# Substitutions in a minibinder against an Actinomycetes Gcp-like domain-containing protein

The binder covered a broad, largely hydrophobic surface of a Gcp-like domain-containing protein from Actinomycetes, made up of β-strands and their neighbouring helices. Two strands of the 93-residue minibinder paired with target strands, while its two helices lay against target helices.

Target sequence: MHLSPAADADSRPAVATLAARVKVDARAHAEVLTPQILECLTEAGVRRDELDALVVGIGPGPFTGLRVGMATAAAFGDALGLPVHGVCSLDAIAVDAASEQRDVGELLVVTDARRREVYWARYLHGVRTAGPEVCKPGDVPLGEAVAIAGSAAHVDFFDLPVLPSESPSPAGLVTVAAAELLAGTAPEALVPLYLRRPDAVENSFRTLDRTGA

Starting binder: EEEEEEEEELTFDTTLDRSGNRLIAIFRVTADDEEDDDDDDELEELFEPMLEKINELARKADFDSDEGFELFVREFQEAFRQFREALRRFRRR

In silico complex, binder last:
């Protein structure tokens, strides 16, 4: 039995945005997400019972934003009886970059991990070949990378041609999730992708679940 | 005069996409210049009550009616408002 990666660029379904709402909020008013989805449904003429799935980024990335996005997706998924597919943020950036420049060889993706570090991963033909991990830029194993995408300030640490994808897009997130969406595969539990201090967070969350059952 | 220089700016993106014949909702929240990773354990403790409240609301909601869904939406927004206030107090410490 030979399994092919579903992220092959030639097999990805077309993704079209029907409605979107974006709000920049310096006071972290997370309550805006709920009106946003209602406005999107109304604009597109889509009833909530016509939704098939939810997609959300699971990191790596900023703690507060990840938890707000994931909590919202989990609550709406539970409320609507919908699967929720979590997607690695670096994977979505890689997919967006590949859609801009086909036939790029190995791609390095980096984003800000604070403390003068980067989250990084490498990709070949849309398939992750290394990472995701966190380290200082000088310690990133470049492999055969010939291009880089990701956070504008952090791609500058590397002497590689820069592709224009800087952050994960909604279409990129859906594209990464496409294999599970196409197959109707039940998504795994929605857990943040913590690359720094994973044992502390994972132990408190998973140990209670195992013992409290 | 306000002192908001150190508060995290968040971008809230809700998108409805079509992929093939499927309708997909995407929730994405991103931040610029995140600087609070040393507090992850304490932040996790702030999130737990909010997650429990949200899960309780989802189990109780009547999603087959517009009125039931609107009630869920209002209670969900209130839970996030309360969490936001707790987060502000934590970050002013």
């Amino acid at each position: 039995m030979h399994l092919s990666p579903a992220a092959d660029a030639d097999s990805r379904p077309a993704v079209a945005t029907l409605a979107a709402r974006v709000k920049v909020d310096a006071r972290a008013h997370a309550e805006v997400l709920t009106p946003q989805i209602l406005e999107c449904l109304t604009e597109a003429g889509v009833r909530r019972d016509e939704l098939d799935a939810l997609v959300v980024g699971i990191g790596p990335g900023p703690f507060t934003g990840l938890r707000v996005g994931m909590a919202t997706a989990a609550a709406f998924g539970d409320a609507l009886g919908l699967p929720v597919h979590g997607v690695c943020s670096l994977d979505a950036i890689a997919v967006d970059a590949a859609s801009e420049q086909r036939d790029v060889g190995e791609l390095l993706v980096v984003t800000d991990a604070r403390r003068r570090e980067v989250y990084w991963a490498r990709y070949l033909h849309g398939v992750r070949t290394a990472g995701p991990e966190v380290c200082k830029p000088g310690d990133v194993p470049l492999g055969e990378a010939v291009a880089i995408a990701g956070s504008a300030a952090h791609v500058d640490f590397f002497d590689l041609p820069v592709l224009p994808s800087e952050s994960p897009s909604p279409a990129g997130l859906v594209t990464v999730a496409a294999a599970e969406l196409l197959a109707g595969t039940a998504p795994e539990a929605l857990v943040p992708l913590y690359l720094r201090r994973p044992d502390a967070v994972e132990n408190s969350f998973r140990t209670l679940d195992r013992t409290g059952a | 005069e306000e002192e908001e220089e150190e508060e995290e700016e968040l971008t809230f993106d809700t998108t409805l996409d079509r992929s093939g014949n499927r309708l997909i909702a995407i929730f994405r929240v991103t931040a610029d210049d995140e600087e609070d990773d040393d507090d992850d354990d304490e932040l996790e403790e702030l999130f737990e009550p909010m997650l429990e409240k949200i899960n309780e609301l989802a189990r109780k909601a009547d999603f087959d009616s517009d009125e039931g869904f609107e009630l869920f939406v209002r209670e969900f927004q209130e839970a996030f408002r309360q969490f936001r206030e707790a987060l502000r107090r934590f970050r002013r410490r």

Nothing was measured in a laboratory: both the structures and the effects of substitutions were computed.

Step 1. I24H/F63Y changed binder Ile24, which packed from the second strand against target Ala53, Val55 and Leu181, and loop residue Phe63, which touched target Ala79 and hydrogen-bonded through its backbone to Arg48. Predicted affinity fell sharply, and the starting design remained the running best. No reliable pose emerged. A polar histidine may have suited that nonpolar patch poorly, but neither substitution was tested alone.

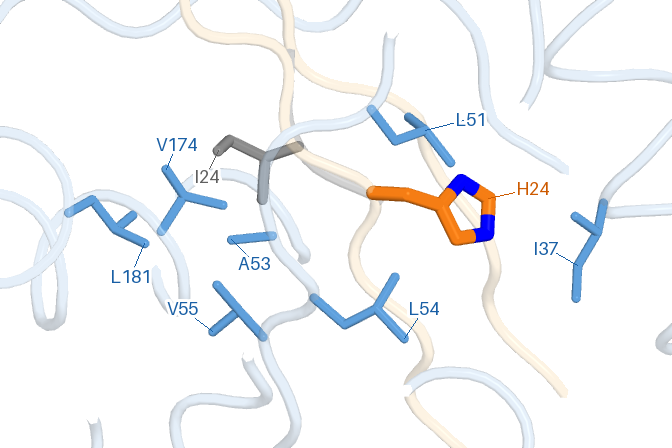
I24H near target Ala53, Val55 and Leu181, with the old side chain gray, the new one orange and target residues blue. Dashes in these pictures mark polar contacts in a single prediction; the description keeps to bonds found in a majority of the models.

Step 2. Q77D replaced a second-helix glutamine that rested on target Thr34 and Pro35. Predicted affinity was essentially unchanged, and the substitution was not kept. The shorter aspartate touched target Glu31 instead, apparently an even trade.

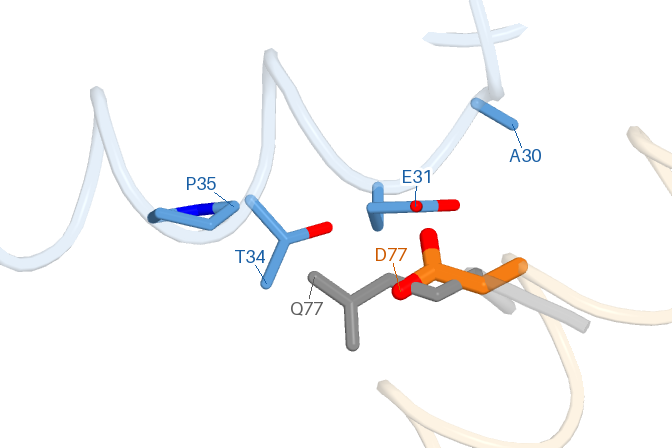
Q77D beside target Glu31, Thr34 and Pro35.

Step 3. L10F/F27Y altered both binder strands. Leu10 paired by its backbone with target Asp25, while binder Phe27 sat among target Ile37, Thr72, Ala73 and Phe76. The variant came out far behind in the prediction and was dropped. It could not be placed with confidence, so the cost of burying a tyrosine hydroxyl was only a possible explanation.

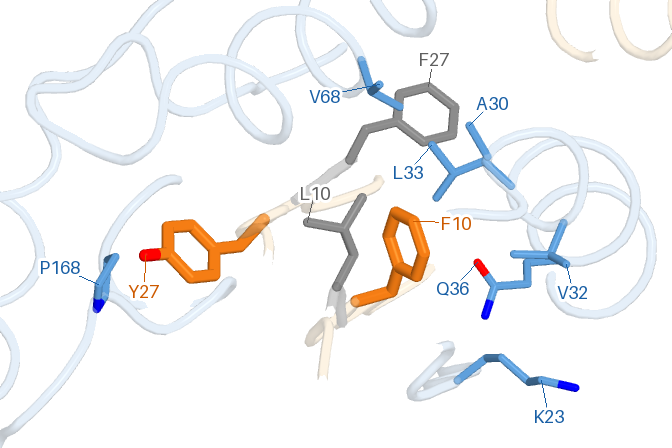
L10F/F27Y laid onto the earlier pose, with target Val32, Leu33, Val68 and Pro168.

Step 4. L23D replaced a second-strand leucine lying against target Val46, Glu50 and Leu51. The predicted effect was negative, so leucine stayed. Aspartate preserved the backbone bonds to target Asp52 but lost the side-chain packing and brought a like charge close to that residue, both probably unfavorable.

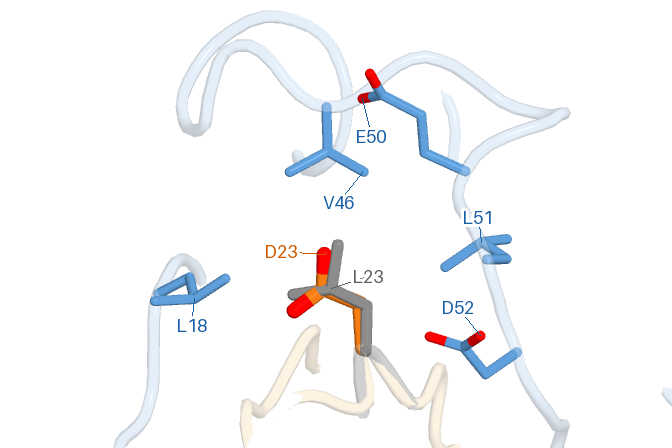
L23D among target Val46, Glu50, Leu51 and Asp52.

Step 5. R84S shortened a second-helix residue that touched target Ala28 and His29 and formed a salt bridge with Glu31. Predicted affinity rose, and this became the running best. Serine hydrogen-bonded to target Glu31 and the backbone of Ala30. A small hydroxyl-bearing side chain seemed to fit the start of this target helix better than a long charged one.

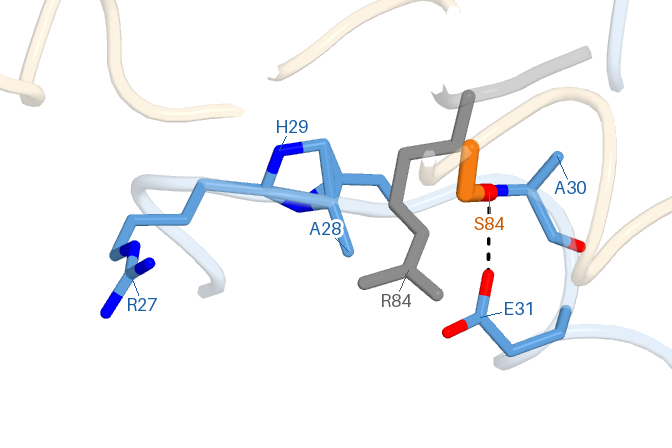
R84S beside target Ala28, His29, Ala30 and Glu31.

Step 6. L10F/F63I changed binder Leu10, paired with target Asp25, and binder Phe63, now resting on target Asp78 and Ala79. The pair came out ahead in the prediction and was carried forward. Phe10 added packing on target Ala28 and Thr64, while binder Ile63 touched target Ala79 and Leu80 and made a backbone hydrogen bond to Arg48. Either could have helped. The result also pointed to F27Y as the likelier problem in step 3.

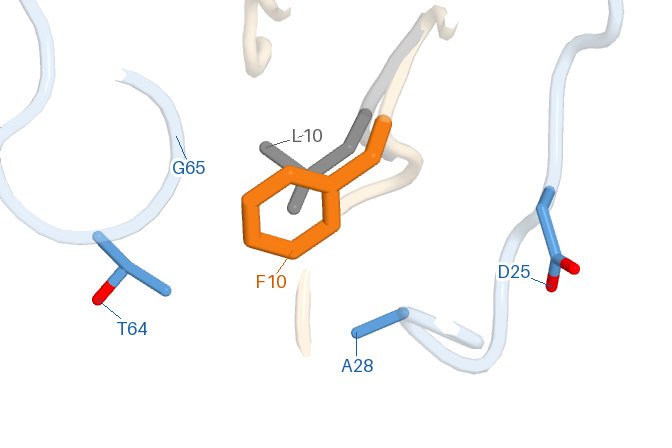
L10F near target Asp25, Ala28 and Thr64.

Step 7. F27E replaced the second-strand ring packed against target Ile37, Leu54, Thr72 and Ala73. Predicted affinity decreased steeply, and phenylalanine was retained. The binder shifted, the glutamate touched only target Pro168, and backbone pairing with target Lys23, Asp25 and Val55 disappeared. The largely hydrophobic pocket probably could not accommodate a charge.

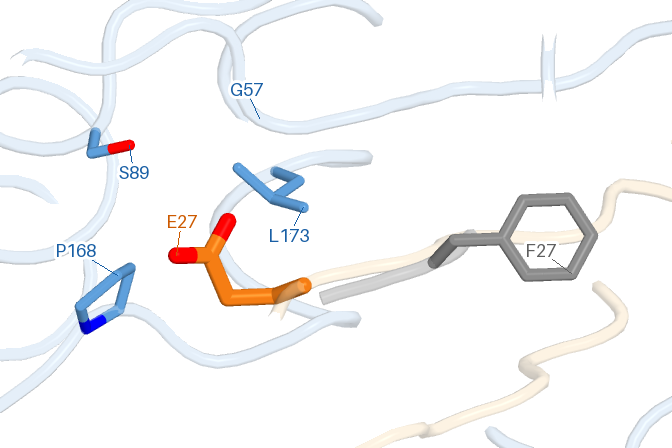
F27E, with the old binder laid onto the new pose, near target Gly57, Pro168 and Leu173.

Step 8. F12Y/D40T changed first-strand Phe12, which contacted target residues including His29, Val32 and Leu33, and first-helix Asp40, which grazed target Phe63. The predicted effect was neutral, and neither was kept. Tyrosine reproduced most of the old ring's contacts and threonine settled against target Phe63, suggesting that the interface was little disturbed.

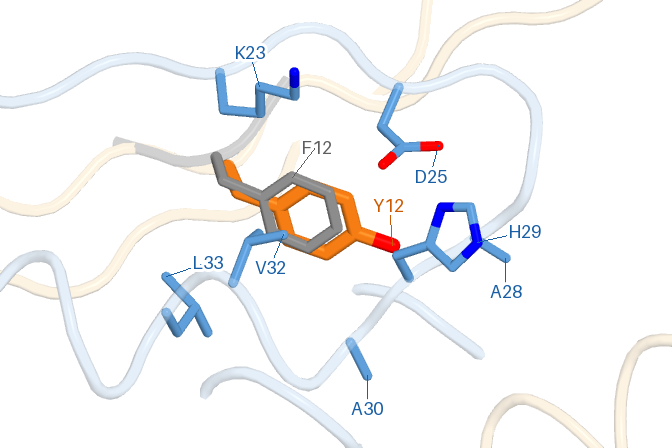
F12Y among target Asp25, His29, Val32 and Leu33.

Step 9. T14V/R18L altered the first strand. Binder Thr14 touched target Ile37 and hydrogen-bonded to Gln36; binder Arg18 lay on target Leu18 and paired with Ala16. Predicted affinity was lower, and the pair was set aside. Valine packed on target Ile37 and Cys40, but the new leucine only brushed target Ala14 and Val15. Both positions lost their backbone pairing, so a loosened strand was the likely cause.

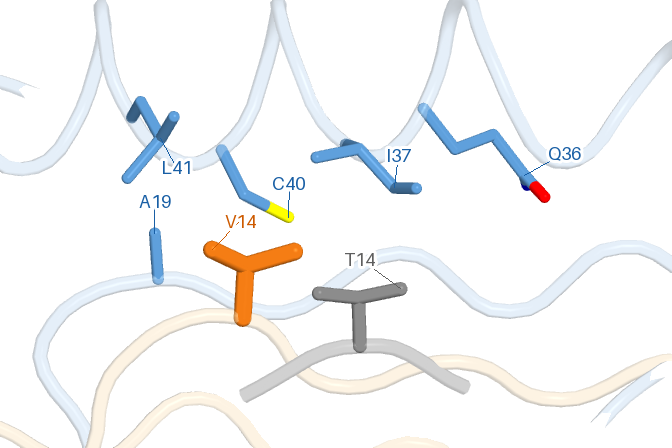
T14V, with the old binder laid onto the new pose, near target Gln36, Ile37 and Cys40.

Step 10. T14V/D17F combined the same threonine substitution, beside target Gln36 and Ile37, with one at first-strand Asp17, which touched target Ala16 and Thr17. Predicted affinity increased greatly, giving a new running best. Valine kept its backbone pairing with target Arg21 and packed on Gln36, Ile37 and Cys40, while phenylalanine reached target Val174 and Ala178. Covering this nonpolar helix face plausibly explained the contrast with step 9, though retaining binder Arg18 may also have mattered, and neither substitution was isolated.

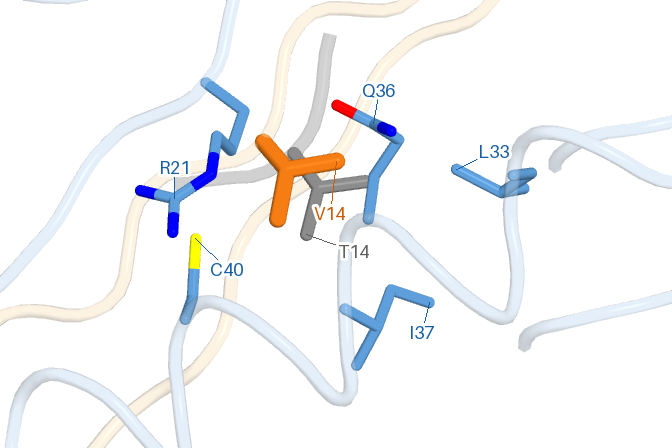
T14V beside target Arg21, Gln36, Ile37 and Cys40.

Step 11. G20F/D64T changed two binder loop residues: Gly20, backbone-paired with target Ala14, and Asp64, in marginal contact with target Arg48. Predicted affinity held steady, and the running best stood. The ring added packing on target Ala14 and Leu182, perhaps too peripheral to matter, while threonine's contact remained marginal.

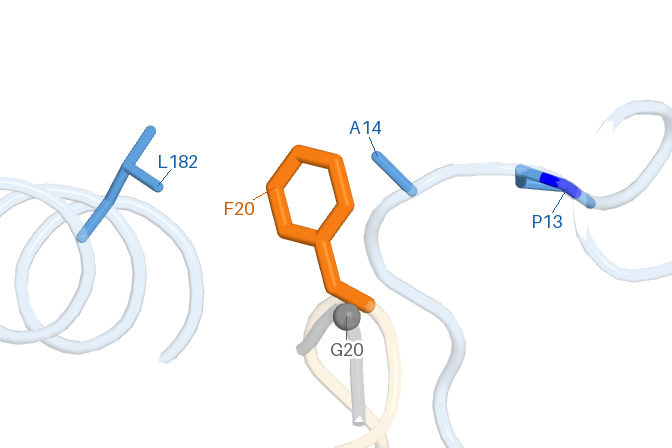
G20F near target Pro13, Ala14 and Leu182.

Step 12. D64Y alone replaced the loop aspartate that skimmed target Arg48. The predicted effect was strongly negative, and aspartate stayed. Tyrosine also scarcely reached that arginine. Contacts shifted along the binder's strands, but nothing local explained the result, and threonine had removed the same charge in step 11 without evident cost.

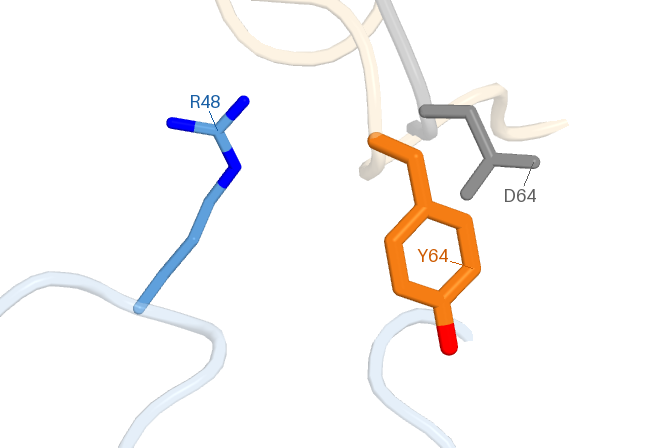
D64Y beside target Arg48.

Step 13. A25L/V73A enlarged second-strand Ala25, backbone-paired with target Ala53 and Val55, and trimmed second-helix Val73, which touched target Leu38. The variant came out level in the prediction and was not adopted. Leucine added contacts with target Ile37 and Leu54, and alanine still reached Leu38. Either both sites tolerated a change in size, or the effects cancelled.

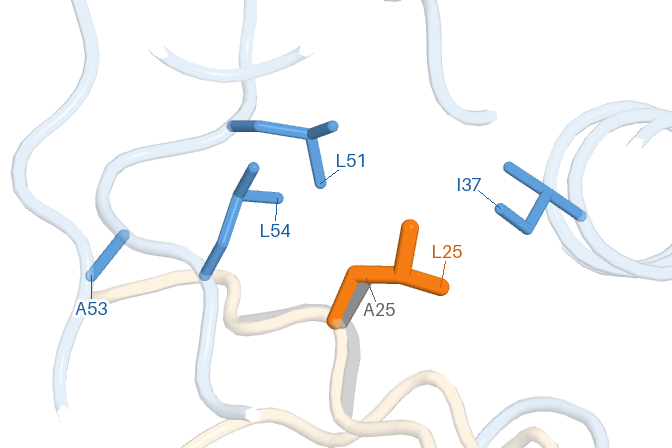
A25L among target Ile37, Leu51, Ala53 and Leu54.

Step 14. L51Q/Q77F changed first-helix Leu51, in light contact with target Arg67 and Ala71, and binder Gln77, on target Thr34 and Pro35. Predicted affinity stayed about the same, and neither was carried forward. The new glutamine remained at the margin, phenylalanine met target Leu33, and part of the first strand slipped its pairing by one residue. Gains and losses apparently balanced.

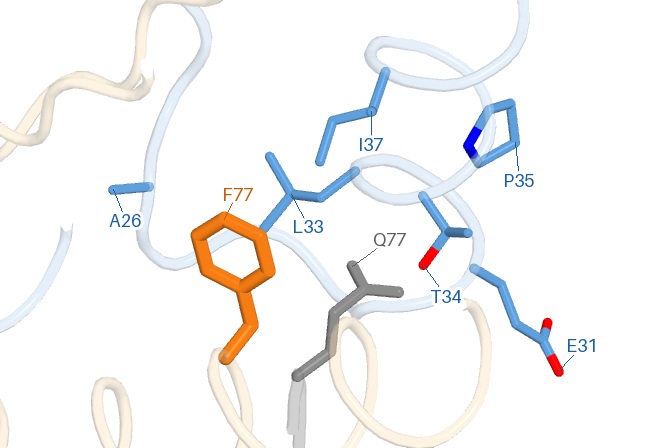
Q77F near target Leu33, Thr34 and Pro35.

Step 15. V14D/F47Y replaced binder Val14, packed on target Gln36, Ile37 and Cys40, and first-helix Phe47, packed on target Phe63, Thr64 and Arg67. Predicted affinity was far lower, and the pair was discarded. Aspartate hydrogen-bonded to target Gln36 but lost Cys40, and tyrosine kept only Arg67. A partly buried charge, reduced aromatic packing or both could have been responsible.

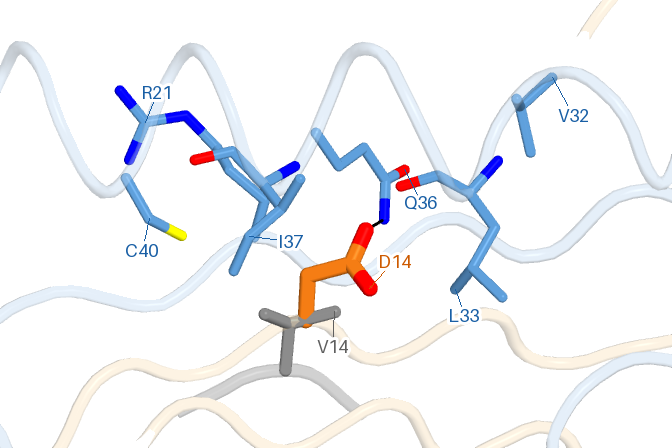
V14D beside target Leu33, Gln36, Ile37 and Cys40.

Step 16. E6D/E44M changed binder loop residue Glu6, which grazed target Ala26, and first-helix Glu44, which touched target Phe63 and formed a salt bridge with Arg67. Predicted affinity fell a long way, so both glutamates stayed. Aspartate made no consistent contact, and methionine packed on both of its predecessor's partners without the ion pair. That lost salt bridge was the likeliest cause, though it was not tested separately.

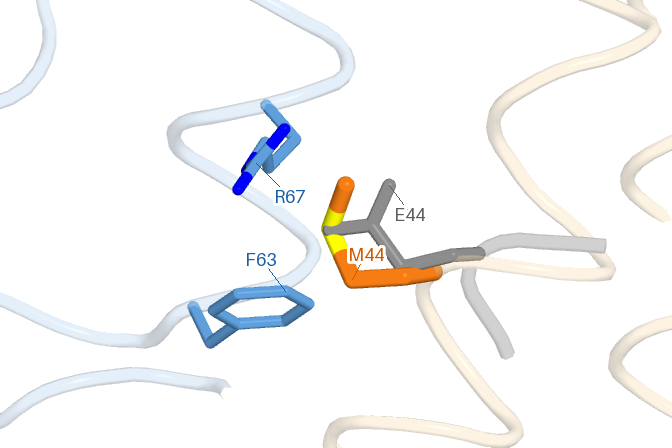
E44M against target Phe63 and Arg67.

Step 17. L16F/R59Y altered first-strand Leu16, nestled among target Leu18, Cys40, Leu41 and Val46, and first-helix Arg59, which hardly reached target Asp78. The variant came out far behind in the prediction and was rejected. Its placement was too uncertain to assign contacts, but the ring may have overfilled the leucine's pocket.

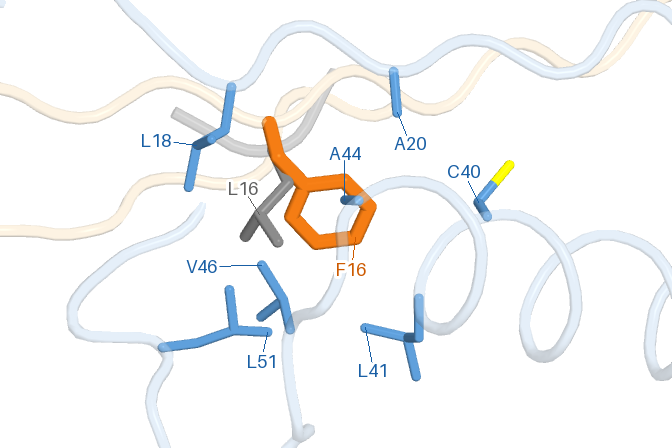
L16F among target Leu18, Cys40, Leu41 and Val46.

Step 18. V14E/E52Y changed binder Val14, against target Gln36, Ile37 and Cys40, and first-helix Glu52, which had no regular target partner. Predicted affinity decreased sharply, leaving the running best in place. The new glutamate touched target Leu33 and Gln36 and hydrogen-bonded to the Ile37 backbone, but lost Cys40. Tyrosine found no steady partner, so charge at binder position 14 was again a plausible cause.

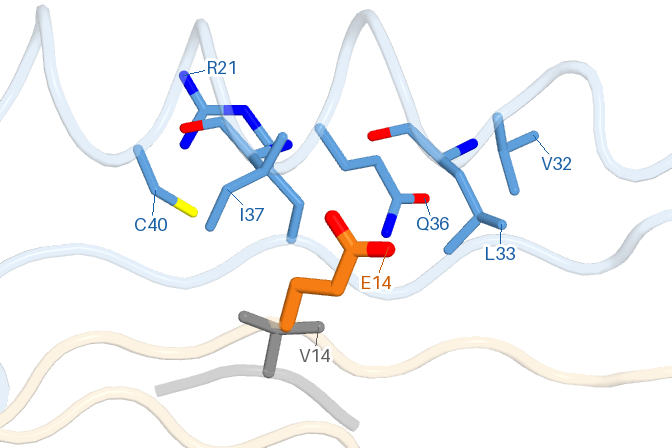
V14E near target Leu33, Gln36, Ile37 and Cys40.

The best design overall came from step 10. It carried L10F/T14V/D17F/F63I/R84S, its interface was confidently modelled, and its predicted affinity was far higher than the starting design's.

Final binder: EEEEEEEEEFTFDVTLFRSGNRLIAIFRVTADDEEDDDDDDELEELFEPMLEKINELARKADIDSDEGFELFVREFQEAFRQFSEALRRFRRR

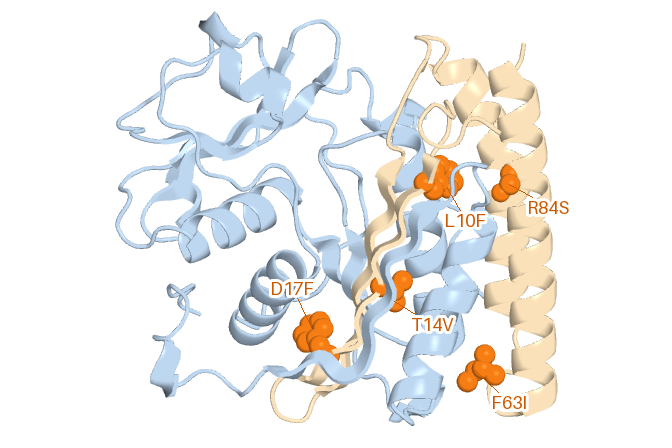
The final complex, with the target pale blue, the binder pale orange and the substituted side chains as orange spheres.

The predictions favored two binder strands that kept their backbone pairing with the target and presented nonpolar side chains to it. On the first, these were aromatic rings at positions 10, 12 and 17, valine at 14 and leucine at 16. On the second, they included Leu23, Ile24 and Phe27. Elsewhere, the favored design set binder Glu44 and Phe47 against target Phe63 and Arg67, binder Ile63 against target Ala79 and Leu80, and a small hydrogen-bonding residue at binder position 84 beside target Ala30 and Glu31.

The clearest things to avoid, by prediction, were acidic side chains at binder positions 23 and 27 and, for unexplained reasons, tyrosine at 64. Paired substitutions argued less firmly against charge at 14, histidine at 24, added bulk at 16, tyrosine at 27 or 47, and loss of the salt bridge at 44. Extra contacts alone did not reliably raise predicted affinity.